User: The target is heat shock protein HspQ from a Pelagibacteraceae bacterium: MNEKQAKFSIGDIVKHKYFNFRGVIYDVDFEFNNSEEWYRSIPKDVRPRKDQPFYHLLAENNEITYEAYVSEQNLITDNSGEPVQHPLIKEVFSKKKGSVYYKRSN

The starting nanobody, numbered sequentially, is: EVQLVESGGGLVQAGGSLRLSCAASGSTSAFNYQRWYRQAPGKQRELVASIGLRDRTYYVDSVKGRFTISRDNAENTLYLQMNSLKPEDTAVYYCWDLVDPFRGRYYWGQGTQVTVSS

Modelled complex:
């Protein structure tokens, strides 16, 4: 199989396998699309292959909200049912239904 | 360690403009997630604008069309151009830099006062 397929979609809630944060996907790159310097700044023990989808997250942990860029291999679905408290969610999404956020229709 | 130093604040009449700068020094990160916040007296610190990967920007509704966030990564400097200033924009303005999105580590600047007179 030579096609790249994204496991997650925009609006999905996901969490990092190894670090304590979660987020809502608001964009997808089908392969790594940042600088080499950015790539080398990823902690070595979780530094992923470049030839997979990378997801842009509106992210949160126990203290702050922020943004993250994470490879598919390092994400799993967040089944908690808890909403993500990122202040920019209302700028990007119109509603949440179950564990999925829906983009604004404009 | 990263140090963030804001400048460009001051007193300005309503309708005027200011340009804030935030110079970063020390062991800066390559992650490029930066924000401006502000805090008016007696109020909580609030997000004003953010700039992320590929210079994607977001603004709170109260500043859209009036404020522009930008940066010069070669100079490690973040900017906020503030036009059509209103008295309700009076606050201490802080820059914020996410230096490790995996561990959630970030730095605040010291703040710069912006005062808009009617």

Advisor: All structures and binding outcomes here are computed predictions, not measurements.

User: In the binder's CDR3, Phe102 packs against target Phe19, Ile42 and Pro43, and Tyr106 against target Ile64. Would Phe102Arg with Tyr106Phe tighten or loosen the grip?

Advisor: Loosen it greatly, the predictions say. No reliable pose emerges. Placing a charge against a hydrophobic patch may be costly, but either substitution could be responsible.

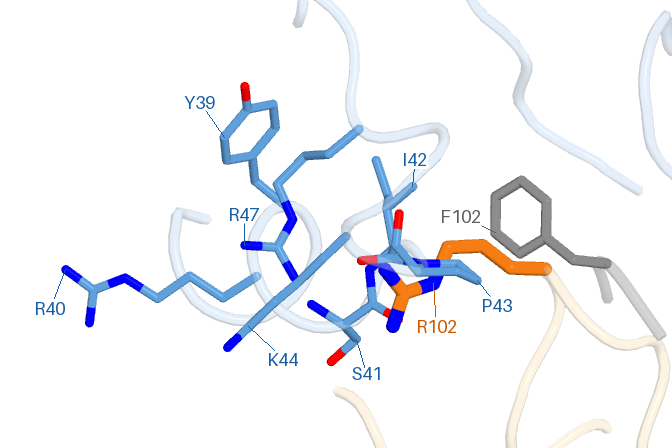
Phe102Arg overlaid on the earlier pose near target Ile42 and Pro43, with the old side chain gray, the new one orange and target residues blue. Each close-up shows one of several predicted models, with close polar atoms joined by dashes; the text counts only contacts that most of the models share.

User: The binder's CDR1 Tyr33 rests on target Glu67. How would Tyr33Phe, together with Phe102Val at that hydrophobic patch, change engagement?

Advisor: It weakens predicted engagement. Phe33 still meets Glu67 and binder Leu47 picks up target Pro87, but Val102 reaches only Phe19. Valine may be too short to span the patch, though the missing Tyr33 hydroxyl could also matter.

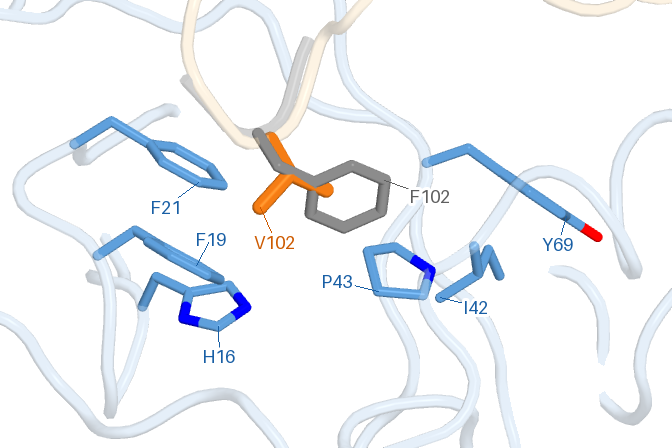
Phe102Val near target Phe19, Ile42 and Pro43.

User: Binder Leu53, in CDR2, grazes target Trp38, His56 and Tyr69, while CDR3 Leu98 packs against target Tyr66. Does Leu53Ile with Leu98Ile strengthen the hold?

Advisor: Yes, predicted binding strengthens, and this becomes the working design. Ile53 settles against His56 and forms a backbone hydrogen bond to target Glu67. Ile98 keeps Tyr66, and binder Leu47 gains target Pro87. Branching nearer the backbone may seat the loops better, although neither substitution can be credited alone.

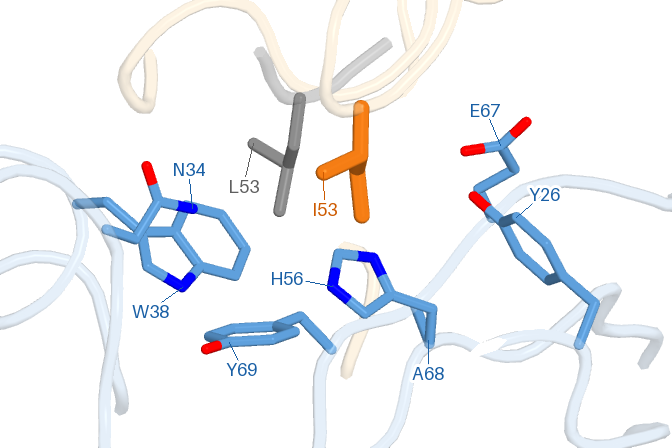
Leu53Ile near target His56, Glu67 and Tyr69.

User: In this working design, binder Tyr106 hydrogen-bonds to target Glu63 and lies against both it and Ile64. Is the Tyr106Arg variant a stronger binder?

Advisor: No, it is predicted to be weaker. Arg106 keeps Ile64 but loses Glu63, despite their opposite charges. Tyrosine's rigid ring probably positions a hydrogen-bonding group better than arginine's flexible chain does.

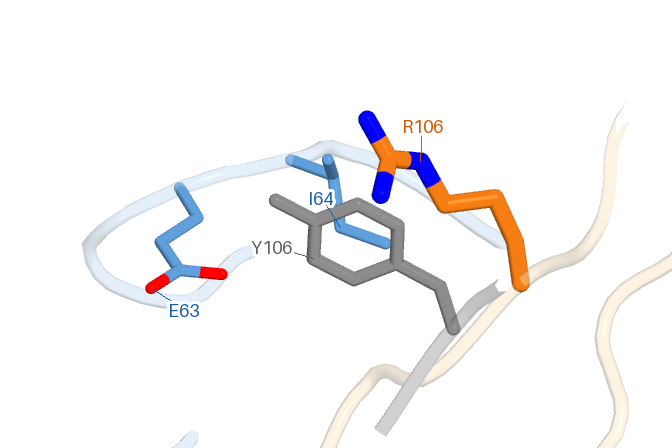
Tyr106Arg beside target Glu63 and Ile64.

User: Binder Ile98 contacts target Tyr66, and Phe102 now nestles among target His16, Phe19, Phe21, Ile42 and Pro43. What affinity change is expected for Ile98Val with Phe102His?

Advisor: A large predicted decrease. Val98 makes no lasting contact, and His102 loses His16 and Phe21. Binder Arg103 gains a backbone hydrogen bond to target Asn61, but Tyr106 lets go of target Glu63. A shorter side chain and a more polar ring probably erode CDR3's hydrophobic packing.

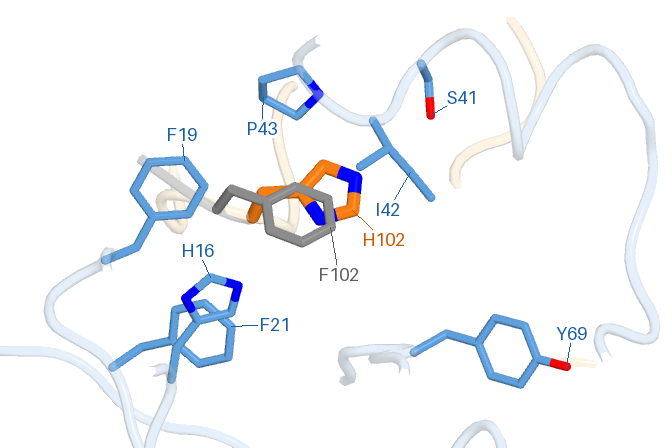
Phe102His near target His16, Phe19 and Phe21.

User: The binder's CDR2 Tyr58 covers target Pro87, Leu88 and Glu91, and Ile98 sits on target Tyr66. Is it correct to say that Tyr58His with Ile98Leu outperforms the working design?

Advisor: No, it underperforms in the predictions. Leu98 still touches Tyr66, but His58 retains only Leu88. The smaller ring's reduced coverage is a plausible cause, though the reversion at 98 may contribute.

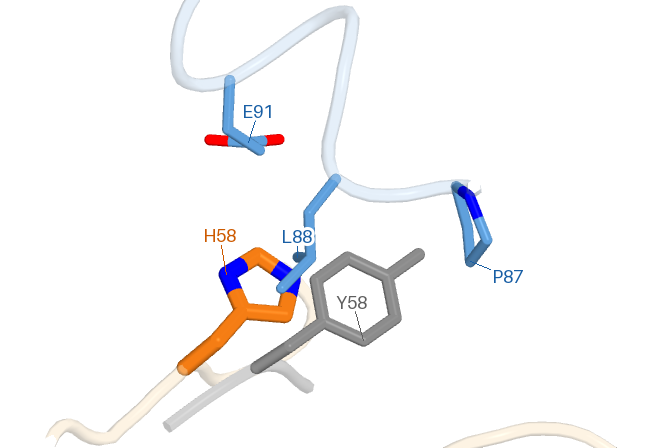
Tyr58His beside target Pro87, Leu88 and Glu91.

User: Binder Tyr33 packs against target Tyr66 and Glu67. Binder Arg54, in CDR2, forms a salt bridge with target Asp29, hydrogen-bonds to the Asn33 backbone and leans on His56. Would Tyr33Phe with Arg54Leu tighten or loosen the grip?

Advisor: Loosen it, by prediction. Phe33 keeps only Glu67, and Leu54 merely brushes Asn33. Leucine can supply neither arginine's charge nor its hydrogen bonds, which likely explains part of the loss.

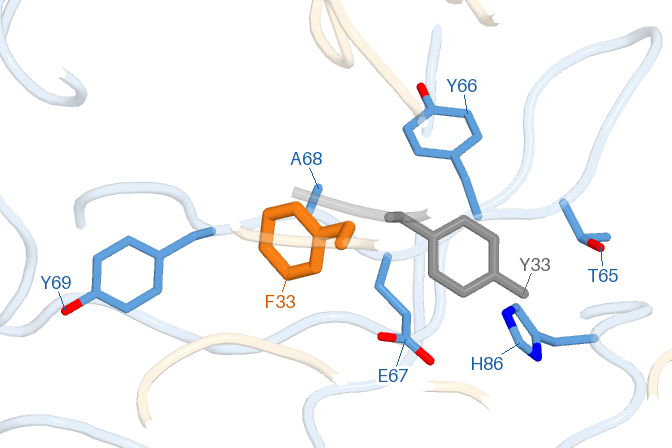
Tyr33Phe near target Tyr66 and Glu67.

User: The binder's CDR1 Arg35 hydrogen-bonds to the backbone and side chain of target Thr65. How would Arg35Ile, again with Tyr33Phe, change engagement?

Advisor: It sharply weakens modelled engagement. Phe33 holds both Tyr66 and Glu67 this time, while Ile35 rests on target Tyr66 and abandons Thr65. This suggests that nonpolar contact cannot replace those hydrogen bonds, although Arg35Ile is not tested alone.

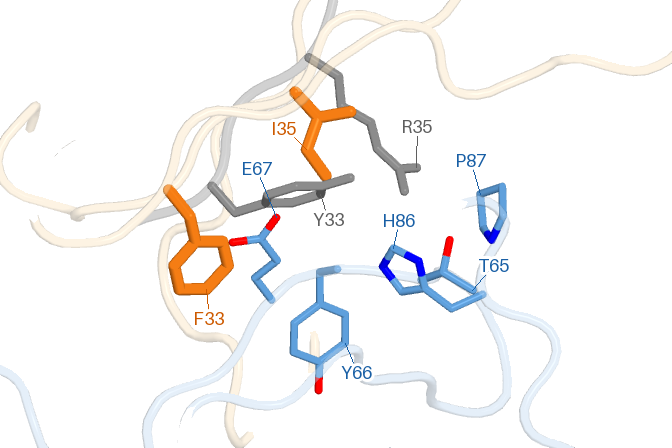
Tyr33Phe and Arg35Ile near target Thr65, Tyr66 and Glu67.

User: Binder Ser29, in CDR1, has no stable target contact, while Tyr58 spans target Pro87, Leu88 and Glu91. Does Ser29Phe with Tyr58Leu strengthen the hold?

Advisor: No, predicted binding gets weaker. Phe29 finds no partner, and Leu58 touches target Tyr26 and Leu88. Binder Tyr33 trades target Tyr66 for Ala68, while binder Arg35 and Ser50 gain a salt bridge and a hydrogen bond, respectively, with target Glu67. The interface seems to shift without making up for the lost ring.

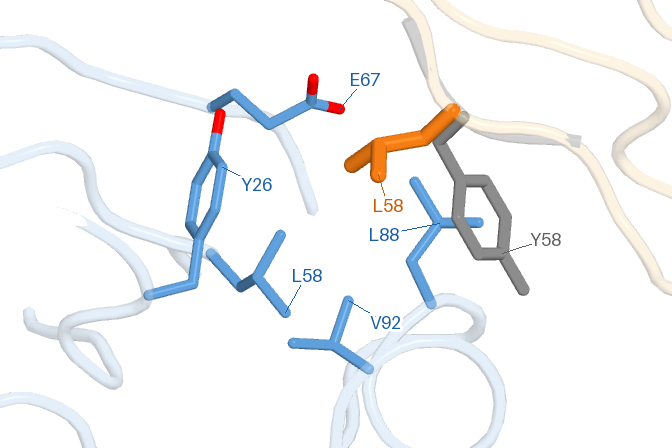
Tyr58Leu near target Tyr26 and Leu88, with the old binder overlaid on the new pose.

User: The binder's CDR3 Gly104 only skims target Asn61, Ile64 and Tyr66. Is the Gly104Met variant a stronger binder?

Advisor: No, it is predicted to be far weaker, with no dependable pose. There may be no room for a side chain here, or the loop may need a backbone shape that glycine adopts most easily.

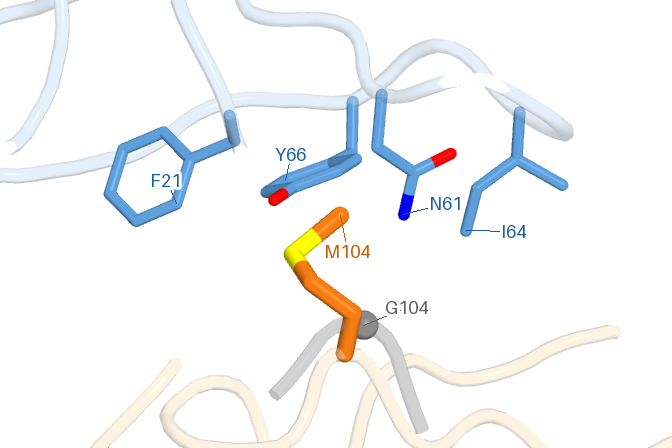
Gly104Met overlaid on the earlier pose near target Asn61, Ile64 and Tyr66.

User: Binder Ile53 engages target His56 and Glu67, and Tyr106 engages target Glu63 and Ile64. What affinity change is expected for Ile53Met with Tyr106Phe?

Advisor: A steep predicted decrease. Met53 spreads across target Asn34, Trp38, His56 and Tyr69 but lacks the backbone hydrogen bond to Glu67. Phe106 keeps only Ile64. Broader packing apparently does not offset the lost hydrogen bonds.

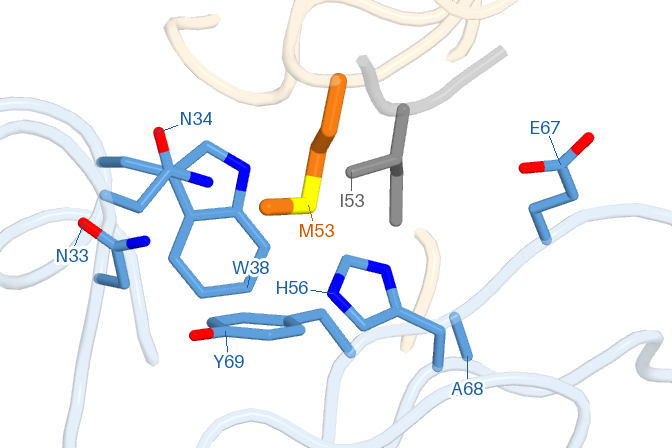
Ile53Met among target Asn34, Trp38, His56 and Tyr69.

User: Is it correct to say that Tyr106Phe alone, removing just the hydroxyl that faces target Glu63, outperforms the working design?

Advisor: No, it falls far short in the predictions. The ring stays on target Ile64, but all contact with Glu63 disappears. The hydroxyl thus appears important, and its loss could suffice to explain the previous trial.

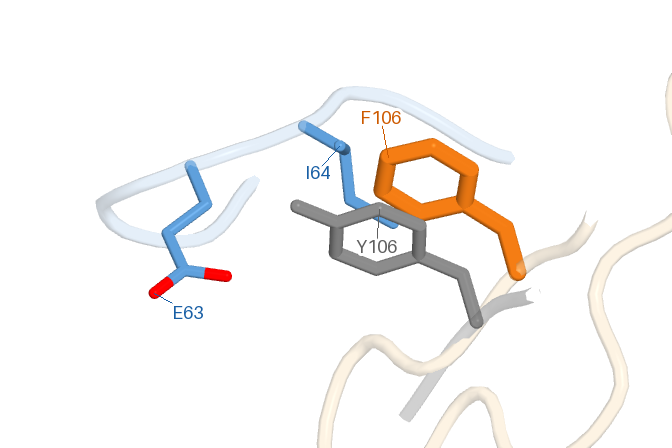
Tyr106Phe beside target Glu63 and Ile64.

User: Binder Ile53 packs against target His56 and makes its backbone hydrogen bond to Glu67. Would Ile53Val tighten or loosen the grip?

Advisor: Loosen it considerably, as modelled. Val53 keeps His56 but loses the Glu67 bond, even as binder Arg54 gains a salt bridge with target Asp27. Branching alone is evidently insufficient: isoleucine's particular length and shape may position the backbone, since leucine and methionine also lack this bond.

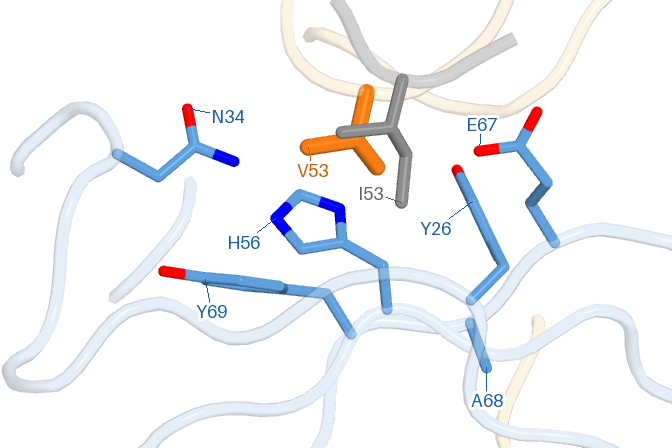
Ile53Val near target His56 and Glu67.

User: The binder's CDR2 Arg56 lies against target Leu88, and Gly104 sits lightly by target Asn61, Ile64 and Tyr66. How would Arg56Leu with Gly104Asn change engagement?

Advisor: It greatly weakens predicted engagement, leaving no trustworthy pose. That echoes Gly104Met and fits a need for glycine, so the effect of Arg56Leu remains unclear.

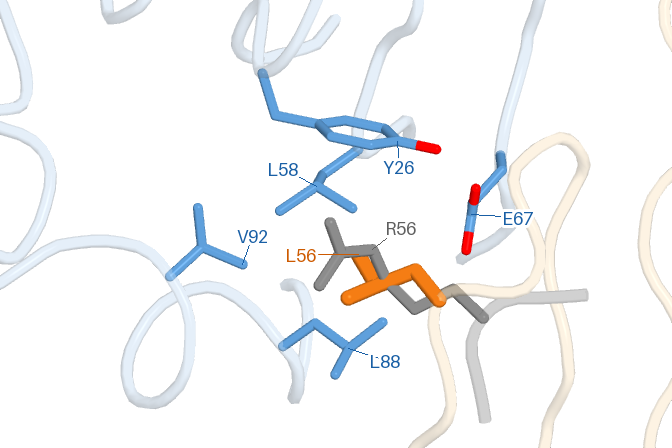
Arg56Leu near target Tyr26 and Leu88.

User: Does Tyr58Ile alone, replacing the binder's ring over target Pro87, Leu88 and Glu91, strengthen the hold?

Advisor: No, computed binding gets weaker. Ile58 touches target Tyr26 and Leu88, and binder Tyr33 and Ser50 rearrange as they do with Leu58. Binder Arg35 gains target Tyr66 but loses its bond to the Thr65 side chain, and Tyr106 stops packing against target Glu63. Tyrosine's reach probably helps hold the whole binder in position.

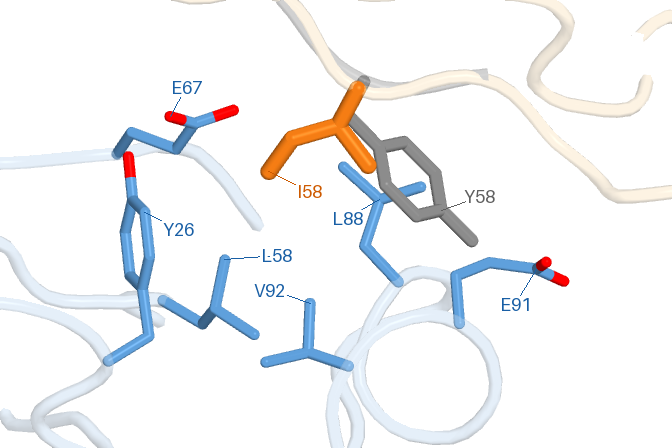
Tyr58Ile near target Tyr26, Leu88 and Glu91, with the old binder overlaid on the new pose.

User: Binder Tyr33 rests on target Tyr66 and Glu67, and Arg35 bonds to target Thr65. Is the variant with Tyr33Lys and Arg35Ala a stronger binder?

Advisor: No, it is predicted to be much weaker. Lys33 touches Tyr66 and takes over the bond to the Thr65 backbone, while Ala35 makes no steady contact. Binder Ile53 gains target Ala68, but Leu47 leaves target Pro87. Lysine seemingly cannot do the work of both the ring and the arginine.

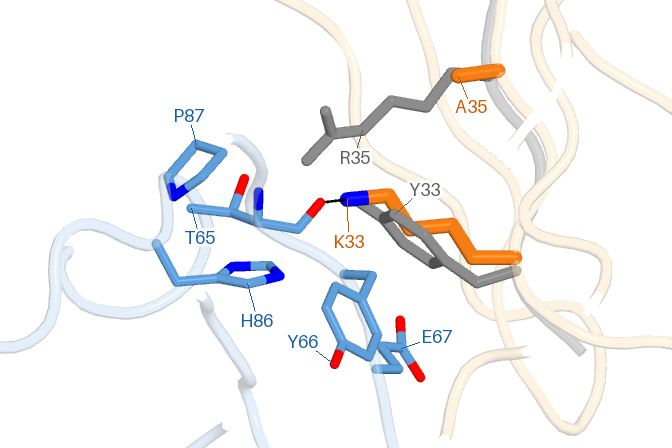
Tyr33Lys and Arg35Ala near target Thr65, Tyr66 and Glu67.

User: The binder's CDR1 Phe31 touches target Trp38 and Ser41 in the starting design but has no consistent contact in the working design. What affinity change is expected for Phe31Ile?

Advisor: A predicted increase, making this the new working design. Ile31 only grazes Trp38, but binder Phe102 now packs against that tryptophan. The benefit may be indirect, with the smaller side chain letting CDR3 settle closer.

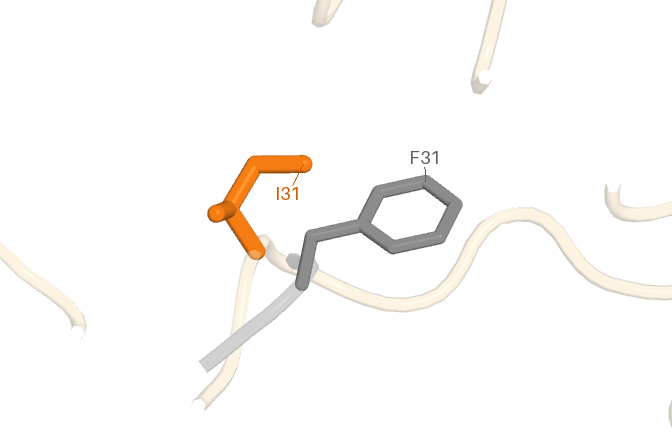
Phe31Ile, with no target residue close enough to be drawn.

User: The binder's CDR1 Thr28 makes no regular contact, and Tyr58 now lies on target Leu88 and Glu91. Is it correct to say that Thr28Val with Tyr58Asp outperforms the working design?

Advisor: No, it underperforms by a wide predicted margin. Val28 stays unengaged, Asp58 keeps only Leu88, and binder Leu47 loses target Pro87. A short, negative side chain likely suits neither hydrophobic Leu88 nor acidic Glu91, though Thr28Val may contribute.

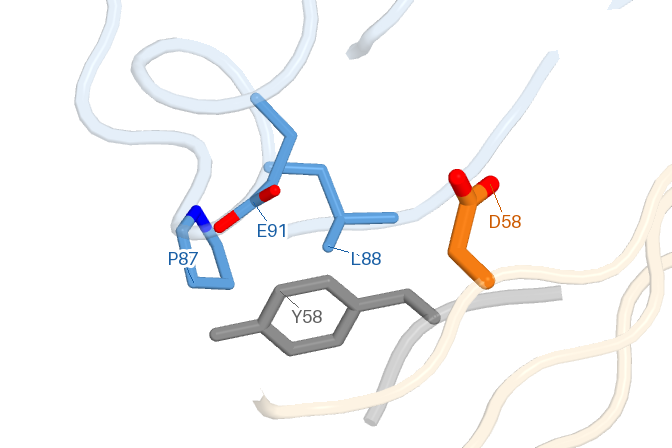
Tyr58Asp beside target Pro87, Leu88 and Glu91.

User: Which design is best overall, and what does this target want from a binder?

Advisor: The best carries Phe31Ile, Leu53Ile and Leu98Ile. It has a confidently modelled interface and is predicted to bind far better than the starting nanobody: EVQLVESGGGLVQAGGSLRLSCAASGSTSAINYQRWYRQAPGKQRELVASIGIRDRTYYVDSVKGRFTISRDNAENTLYLQMNSLKPEDTAVYYCWDIVDPFRGRYYWGQGTQVTVSS

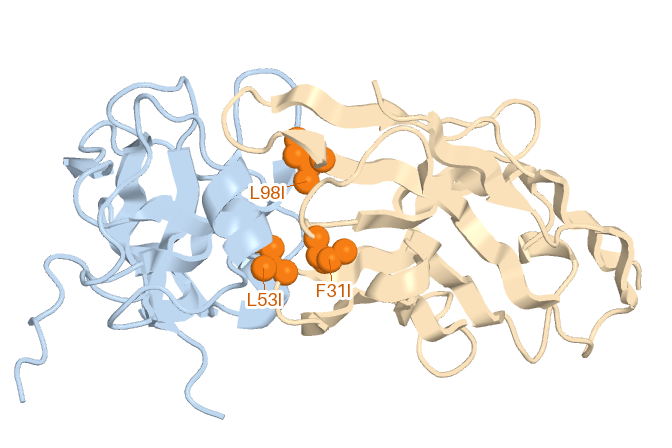
The final complex, with the target pale blue, the binder pale orange and side chains that differ from the start as orange spheres.

The predictions favor large aromatic side chains at several binder positions: Phe102 against target Phe19, Trp38, Ile42 and Pro43; Tyr58 over target Leu88 and Glu91; and Tyr106, whose hydroxyl reaches target Glu63. They also favor isoleucine at 53, with its backbone bond to target Glu67, isoleucine over phenylalanine at 31, and glycine at 104.

Evidence from paired substitutions, which is less direct, supports binder Tyr33 and Ile98 on target Tyr66, Arg35 bonding to target Thr65, and Arg54 pairing with target Asp29.

The predictions argue against shrinking the aromatic residues at 58 and 102 or making them charged, adding a side chain at 104, and trading well-placed hydrogen bonds for extra hydrophobic contact.